An antibody Fv against 50S ribosomal protein L5

An aspartate, set beside a phenylalanine in a loop, put a negative charge at the edge of a hydrophobic patch on the target, 50S ribosomal protein L5. The starting antibody Fv lay across both features. All structures and outcomes described here are a model's predictions, plausible but untested by experiment.

Target sequence: MTMSQQVAQIKKQEIRALWESNVNLKPRLDKVVVNLSVGQAGETLQKAASVLEEMCGQKPSLVSAKKSIKEFNIRKGEKIAAVVTLRGDKAVEFIKRAMVEHDFKILRRSFDNAGNVSWGVKEHINIPGMKYNPDIGIFGFEITCKIVRPGQRVRVRKIRPSRIAKTQYVTKQEAILFMEDTFKAEVVDVIEVNLY

Starting design: VH: EVQLVESGGNLVQPGGSLRLSCEVSGFTFRRLRMSWVRQAPGQGLEWLSIIRNSGTTYYAESVKDRFTISRPDSKNTLYLQMNSLRAEDTGTYFCARGSKDSPHGMAVWGQGTTVTVSS VL: DIQMTQSPSSLSASVGDRVTITCQASQDILVLLNWYQQKPGKAPKLLIYGATSLQTGVSSKFSGSGSGTHFTLTISSLQPEDIATYYCQQYFGPEWSFGGGTKVEIK

Computed backbone of the complex, before any changes:
């Protein structure tokens, strides 16, 4: 074990000790947002929505364009994306399937400082349980996990909000450790894709 | 048609080392998940190691720290470096690979190469 | 580690019989399970992936079912060419594992 690995392990142990000392500091998965943006209205969006519903087991919401997009003949207000918000066991089960597709890797830079982590999937057929259907085709989509502390929002609003709000955010290091411990994620600086 | 051909199986003494090779022939090369699986004489299948699309590797506890899977970018060859060999490592070693239709399964297998570890 | 327990370890059946093989996982693995056939002296062959999906080129006499911790492989009409050992394998975790196998013979 290198010196660098020993320091990283000590930091993780310190975070875990903090979580053990106060259960209100231990993070949980709040939600998973699955966003499939097709950039087109009509039949393509309906196919995308059907893929998302099959993949997530929940009917998606359709999202409208906020601005006209001349390149794609999209007017403001047209439906251009399908979104599902997963919570509870559905969210946990979906991320377990997504880890298998993503080879259990997440980029370190995909984590923010507010408990969010996001990554893209290029082909929905690589999510376990999905099959290729030539009539529907292949879609890419984006996954976002929100990681939070339990009960923090109610307490923040009733007790010194500005100071407690700073301590209520899940730090980037905490979110990384949460994903590693809960989903066996390996957080890395680079993901190489070697195609011929 | 994709084919996998293992080689490098041999008789080795306990504590010795051996490197197995798995050559991939056929035209549809993508970085797909590849595994090593062994089978002792008269026994069941034992998964040993995988190299994933990303290059990330995982190992069975029985071989962790002794075996190393690798797949050099410039070659269509998968390797298994086996160190500190034991009598219980004796068996037939298969390489296996996923496919586009079943990327999480071992859809393509080699014929196996035999490793014997004895004094 | 996720342990996979197959039953029975061996069975004998008559030609034409319906054969069922079971596999139990030590934890919930959703549907992330494969089935393989291995004939004597040959490499294994993937039959079923994702618990229920038939691999390309595999006879529809084979079918898979189950989710969570209990899974079954069914051979609808056993024939002499089906003499083999059958294995389940989980891919839920980053480390994979096989069941102990079920040896199928003709009476």
């Amino acid at each position: 074990m290198t010196m660098s690995q020993q320091v990283a392990q000590i930091k993780k142990q310190e975070i875990r000790a903090l979580w053990e000392s106060n259960v209100n500091l231990k993070p949980r998965l709040d939600k998973v947002v699955v966003n499939l943006s097709v950039g087109q209205a009509g039949e393509t969006l309906q196919k995308a929505a059907s893929v998302l519903e099959e993949m997530c087991g929940q009917k998606p919401s359709l999202v409208s364009a906020k601005k006209s997009i001349k390149e794609f003949n999209i007017r403001k207000g047209e439906k251009i994306a399908a979104v599902v918000t997963l919570r509870g066991d559905k969210a946990v089960e979906f991320i377990k399937r997504a880890m298998v597709e993503h080879d259990f890797k997440i980029l370190r830079r995909s984590f923010d400082n507010a408990g969010n982590v996001s990554w893209g999937v290029k082909e929905h057929i690589n999510i376990p349980g999905m099959k290729y259907n030539p009539d529907i085709g292949i879609f890419g989509f984006e996954i976002t996990c929100k990681i939070v502390r339990p009960g923090q929002r109610v307490r923040v609003r009733k007790i010194r909000p500005s100071r407690i709000a700073k301590t209520q955010y899940v730090t980037k290091q905490e979110a990384i450790l949460f994903m590693e411990d809960t989903f066996k994620a390996e957080v890395v600086d680079v993901i190489e894709v070697n195609l011929y | 048609e994709v084919q996998l051909v293992e080689s490098g199986g041999n008789l080795v003494q306990p504590g010795g080392s051996l490197r197995l090779s798995c050559e991939v022939s056929g035209f549809t090369f993508r970085r797909l998940r590849m595994s090593w699986v062994r089978q002792a004489p008269g026994q069941g299948l034992e998964w040993l190691s995988i190299i994933r699309n990303s290059g990330t590797t995982y190992y069975a506890e029985s071989v962790k720290d002794r075996f190393t899977i690798s797949r050099p970018d410039s070659k269509n060859t998968l390797y298994l470096q086996m160190n500190s060999l034991r009598a219980e490592d004796t068996g037939t070693y298969f390489c296996a690979r996923g496919s586009k239709d079943s990327p999480h399964g071992m859809a393509v297998w080699g014929q196996g190469t035999t490793v014997t570890v004895s004094s | 580690d996720i342990q996979m327990t197959q039953s029975p370890s061996s069975l004998s059946a008559s030609v034409g019989d319906r054969v069922t093989i079971t596999c139990q996982a030590s934890q919930d693995i959703l549907v992330l399970l494969n089935w393989y056939q291995q004939k004597p002296g040959k490499a294994p062959k993937l039959l079923i992936y994702g618990a229920t999906s038939l691999q390309t080129g595999v006879s529809s006499k084979f079918s898979g079912s189950g989710s969570g911790t209990h899974f079954t492989l069914t051979i609808s009409s056993l024939q002499p060419e089906d003499i083999a050992t059958y294995y389940c394998q989980q891919y839920f975790g980053p480390e994979w594992s096989f069941g102990g196998g079920t040896k199928v013979e003709i009476k």

Binder residues carry H: or L: for the heavy or light chain, and target residues have no prefix. Numbering is sequential along each chain.

At the start, H:R33 and H:R52 formed salt bridges with that aspartate, D103, while H:N53 and H:S54 hydrogen-bonded to it through their backbones. H:H104 and L:Y91 lay against V100 and P128, and L:P94 rested on F104 and K184.

Round 1 introduced H:N53K/L:Y91R, which underperformed the starting design in silico by a wide margin. The model could no longer place the Fv reliably, so there were no new contacts to read. Bringing a charged arginine to the nonpolar V100 and P128 may have been costly, but the lysine could equally have disturbed the loop that held D103. Neither was kept.

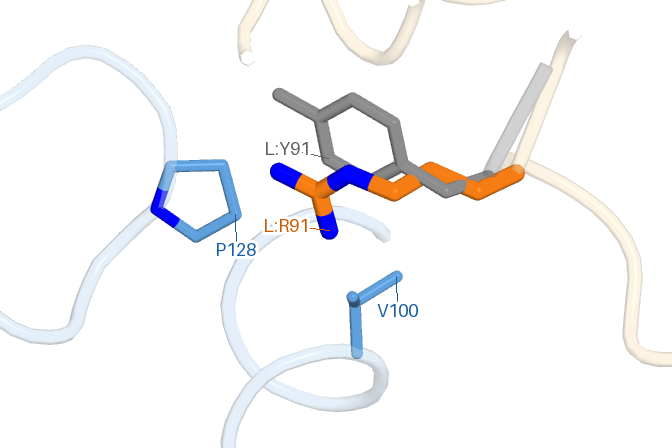
L:Y91R near V100 and P128, with the old side chain gray, the new one orange and target residues blue. In every panel, a dashed line is a polar contact in that particular model; only those that persist from model to model count as bonds in the text.

In round 2, H:K100E underperformed in silico and was dropped. Neither side chain made a lasting contact with the target. Elsewhere, H:Y58 gained a hydrogen bond to the D103 backbone and H:D73 met Y196, so the contacts did not explain the decline.

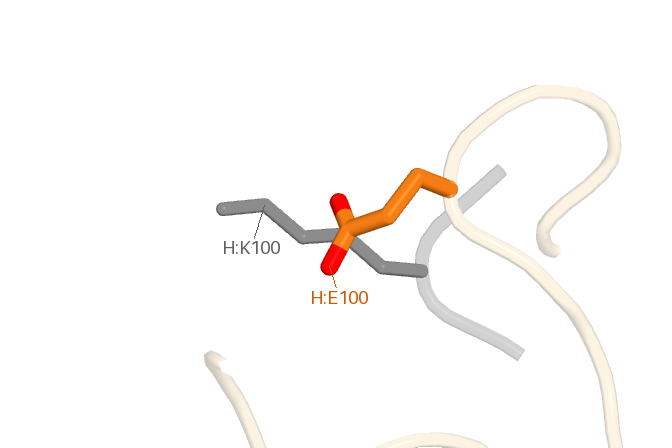
H:K100E, with no target residue close enough to be drawn.

Round 3 tried H:Y58N, and it outperformed the start in silico, becoming the working design. The tyrosine in CDR-H2 had only grazed D103, F104 and E186. The asparagine made no persistent contact, and H:R33 lost its hydrogen bond to the V100 backbone. Removing a bulky, poorly engaged ring may have helped the loop settle, though no new contact accounted for the gain.

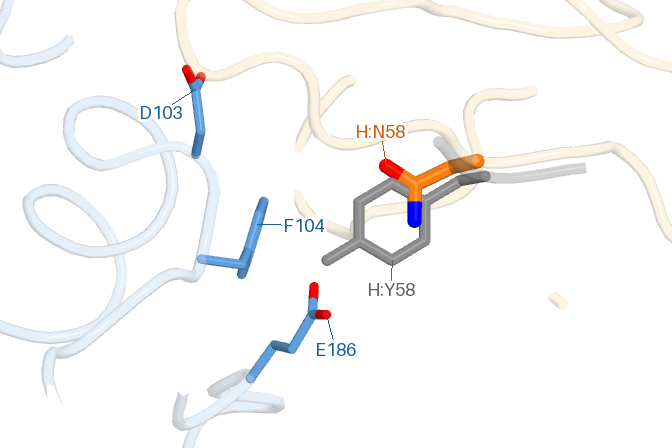
H:Y58N with D103, F104 and E186.

L:L30I, in round 4, performed on a par with the working design in silico and was not adopted. Leucine and isoleucine both leaned against E93, suggesting that this CDR-L1 position cared little where the side chain branched.

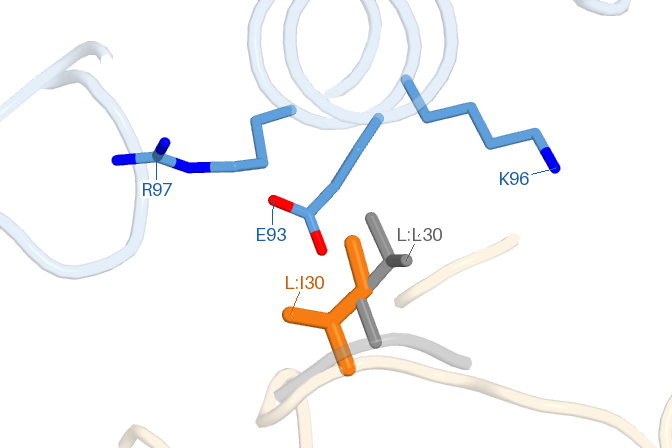
L:L30I with E93, K96 and R97.

Round 5 combined H:N53D/L:Y91L, and the pair underperformed in silico. The Fv moved, position 53 let go of D103, H:S54 lost its hydrogen bonds to the same residue, and H:R52 left F104. An aspartate so near D103 may have been repelled. Meanwhile the leucine only brushed V100, which the tyrosine had covered. Either change could have been responsible, and both were discarded.

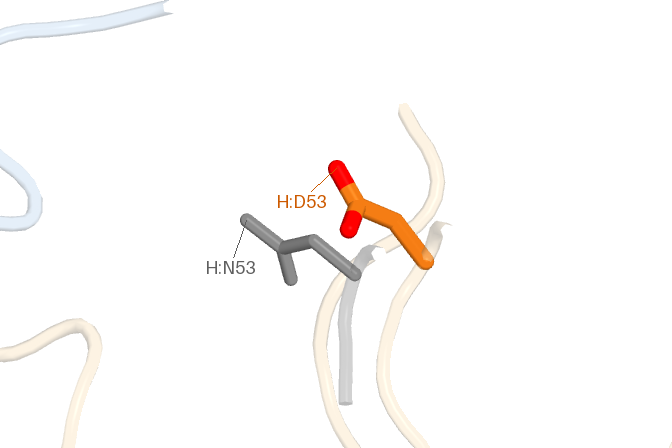
H:N53D, with the old binder laid onto the new pose and no target residue close enough to be drawn.

Round 6 made L:Y91I alone, which underperformed in silico and was set aside. Like leucine, isoleucine scarcely reached V100. With no second mutation involved, this suggested that hydrophobicity was not enough at this CDR-L3 position and that the ring's reach mattered.

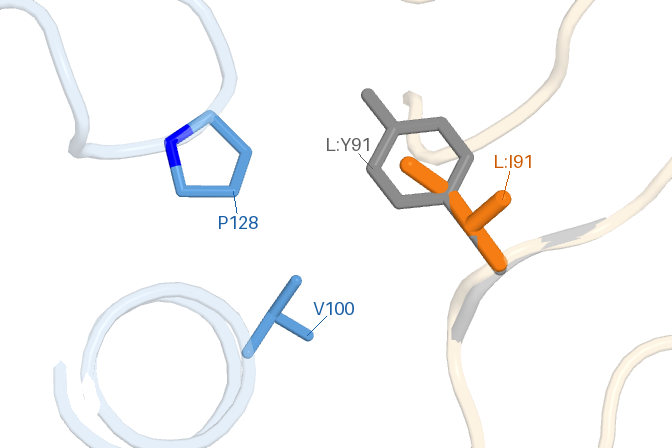
L:Y91I with V100 and P128.

With L:Y49F/L:P94A in round 7, the Fv underperformed heavily in silico. The framework phenylalanine settled against K131, which the tyrosine had hardly touched. The alanine kept the proline's contact with F104 but lost K184, and L:Y91 came away from V100. Proline restricts the backbone, so its removal may have loosened CDR-L3, although the two mutations were not separated. The working design stayed as it was.

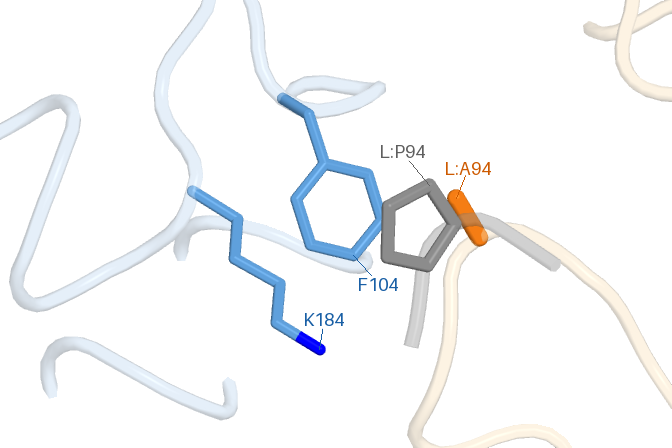
L:P94A with F104 and K184.

Round 8 brought H:R52K/H:H104Y, which outperformed the working design in silico and replaced it. The lysine kept the salt bridge to D103 but gave up the arginine's contact with F104. The tyrosine in CDR-H3 preserved the histidine's contacts, lying on V100 and P128 and hydrogen-bonding to the N126 backbone. Its larger ring may have suited that nonpolar surface better.

The Fv also changed position. H:N58 now hydrogen-bonded to D103, L:Q27 did the same to K184, and L:L32 reached V100. In exchange, H:R33 lost its bonds to D103 and the E101 backbone, and H:S54 lost its backbone bond to D103. The gain could be credited only to the two mutations together.

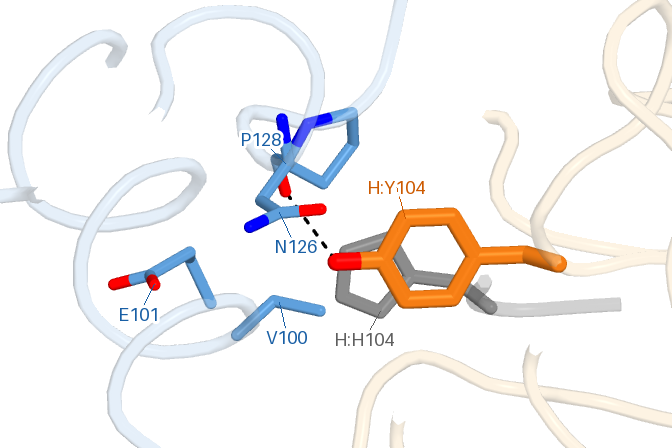
H:H104Y with V100, E101, N126 and P128.

In round 9, H:D101E/L:F92V underperformed in silico and was not retained. Aspartate and glutamate alike made only glancing contact with K131. The clearer change was at L:F92, whose ring had by now spanned V100 and F104, whereas valine hardly met either. L:L32 also slipped off V100. Thinner hydrophobic packing was the likelier cause, despite a new hydrogen bond from L:Y49 to K131.

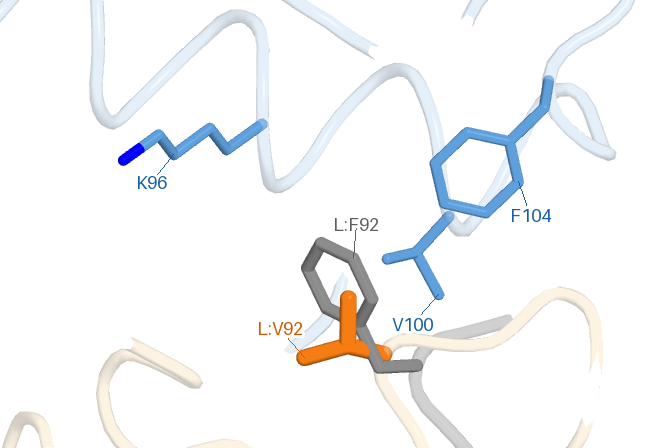
L:F92V with K96, V100 and F104.

Round 10 tested L:L30K, a mutation that underperformed severely in silico and was rejected. The leucine had been resting against K96, and with lysine the model found no dependable binding arrangement. A positive charge beside K96 and R97 was probably unwelcome, which would fit the earlier tolerance of uncharged isoleucine.

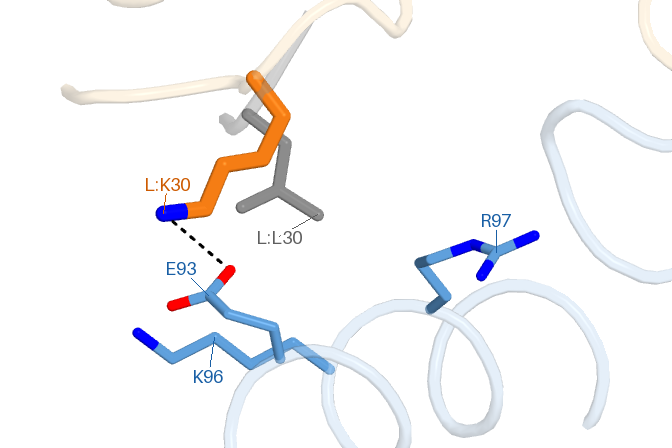
L:L30K with E93, K96 and R97.

H:G105A followed in round 11 and made no appreciable difference in silico. Neither residue engaged the target consistently, although the neighboring H:Y104 gained packing against N126. CDR-H3 seemed to have room for a methyl group, but the working design kept its glycine.

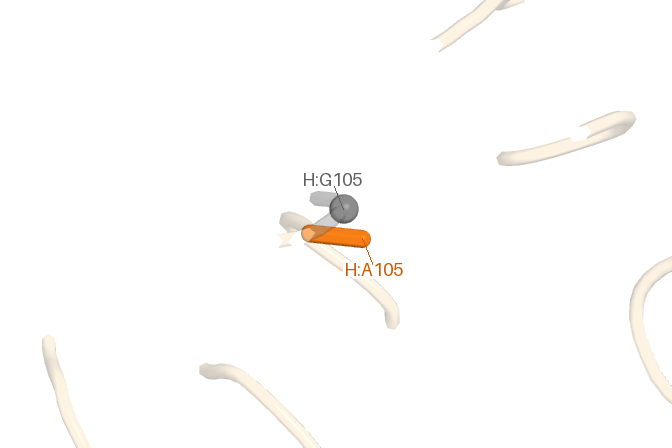
H:G105A, with no target residue close enough to be drawn.

Round 12 paired H:G55L/H:Y104S, and the result underperformed markedly in silico. The glycine had shared a main-chain hydrogen bond with N194, whereas leucine lay against I191 and E192 in a displaced complex. Serine lost the tyrosine's hold on P128 and N126 and only skimmed V100. The H:N58 and L:Q27 hydrogen bonds disappeared, as did the contact between L:F92 and V100. H:R33 recovered its bonds to D103 and E101, and H:R31 met Y196, but these evidently did not compensate. Losing the ring or the flexible glycine could each explain the outcome, and neither mutation went forward.

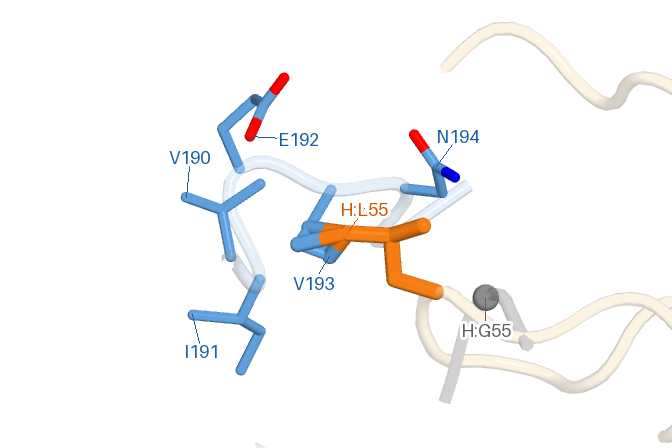
H:G55L near I191, E192 and N194, with the old binder laid onto the new pose.

In round 13, H:R30Y/L:L32F underperformed in silico by a long way and was abandoned. H:R30 had formed a salt bridge with E123, and L:L32 had fitted against V100 and P128. Tyrosine could not supply the charge, and phenylalanine may have crowded the patch, but the predicted complex was too uncertain to show which mattered.

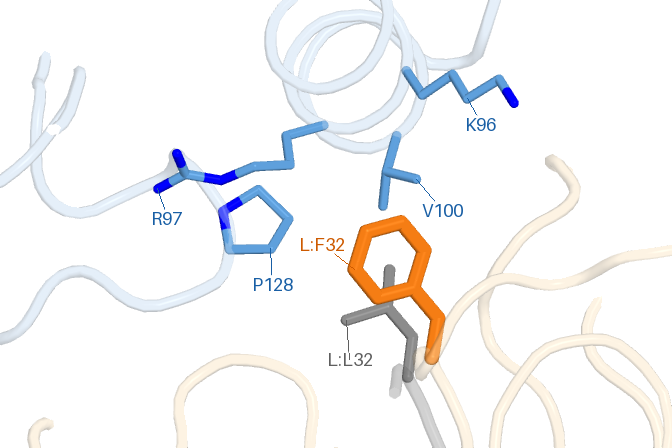
L:L32F with K96, R97, V100 and P128.

Round 14 joined H:K100E/L:F92Y, which outperformed the working design in silico and was adopted. The glutamate lay against Y132, as the lysine had in this pose, and the tyrosine kept the phenylalanine's contacts with V100 and F104. The contacts therefore offered no clear reason for the gain. H:K100E had underperformed alone in round 2, but in an earlier design where it did not reach Y132, so the credit could not simply go to L:F92Y.

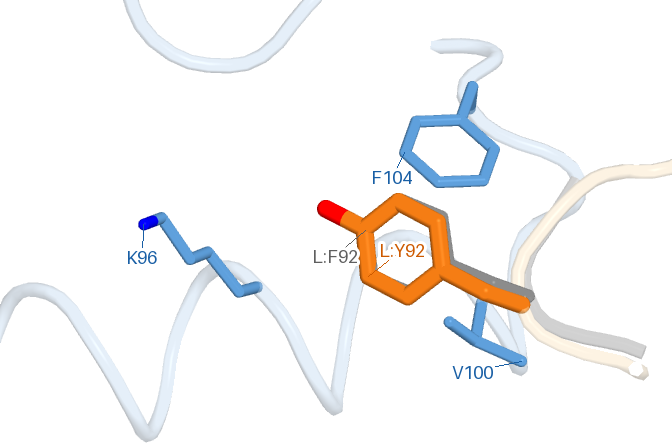
L:F92Y with K96, V100 and F104.

That design was the best overall. It carried H:R52K/H:Y58N/H:K100E/H:H104Y/L:F92Y, far outperformed the start in silico, and had a confidently predicted interface.

Final design: VH: EVQLVESGGNLVQPGGSLRLSCEVSGFTFRRLRMSWVRQAPGQGLEWLSIIKNSGTTNYAESVKDRFTISRPDSKNTLYLQMNSLRAEDTGTYFCARGSEDSPYGMAVWGQGTTVTVSS VL: DIQMTQSPSSLSASVGDRVTITCQASQDILVLLNWYQQKPGKAPKLLIYGATSLQTGVSSKFSGSGSGTHFTLTISSLQPEDIATYYCQQYYGPEWSFGGGTKVEIK

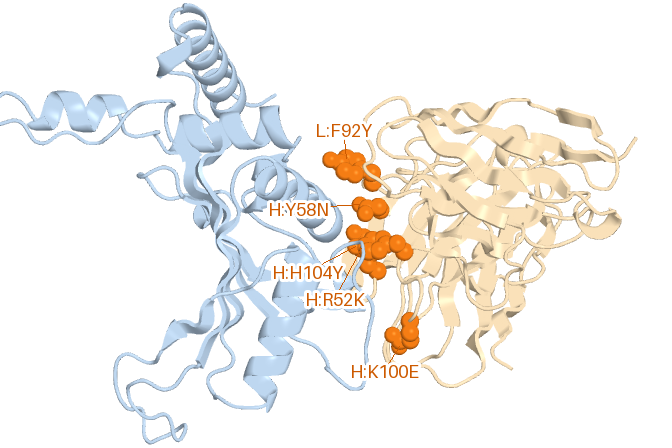
The whole final complex, with the target pale blue, the binder pale orange and side chains that differ from the start as orange spheres.

Taken together, the predictions favored covering V100, P128 and F104 with aromatic rings at H:Y104 and L:Y92, supported by L:L32 and L:P94. Tyrosine was also preferred at L:Y91, although it was not among the final contacts. At D103 they favored a positive partner, H:K52, with a small hydrogen-bonding neighbor, H:N58. Around that center, the best design held N126 through H:N53 and H:Y104, met the N194 backbone with H:G55, and set H:R30 against I125 and H:E100 against Y132. Beside K96, the model preferred an uncharged aliphatic residue such as L:L30.

The predictions most directly disfavored a positive charge near K96 and a shorter aliphatic residue in place of L:Y91. Less certainly, because the mutations came in pairs, they argued against shrinking the other rings over the hydrophobic patch, charging H:N53, enlarging H:G55 or L:L32, and replacing H:R30 or L:P94.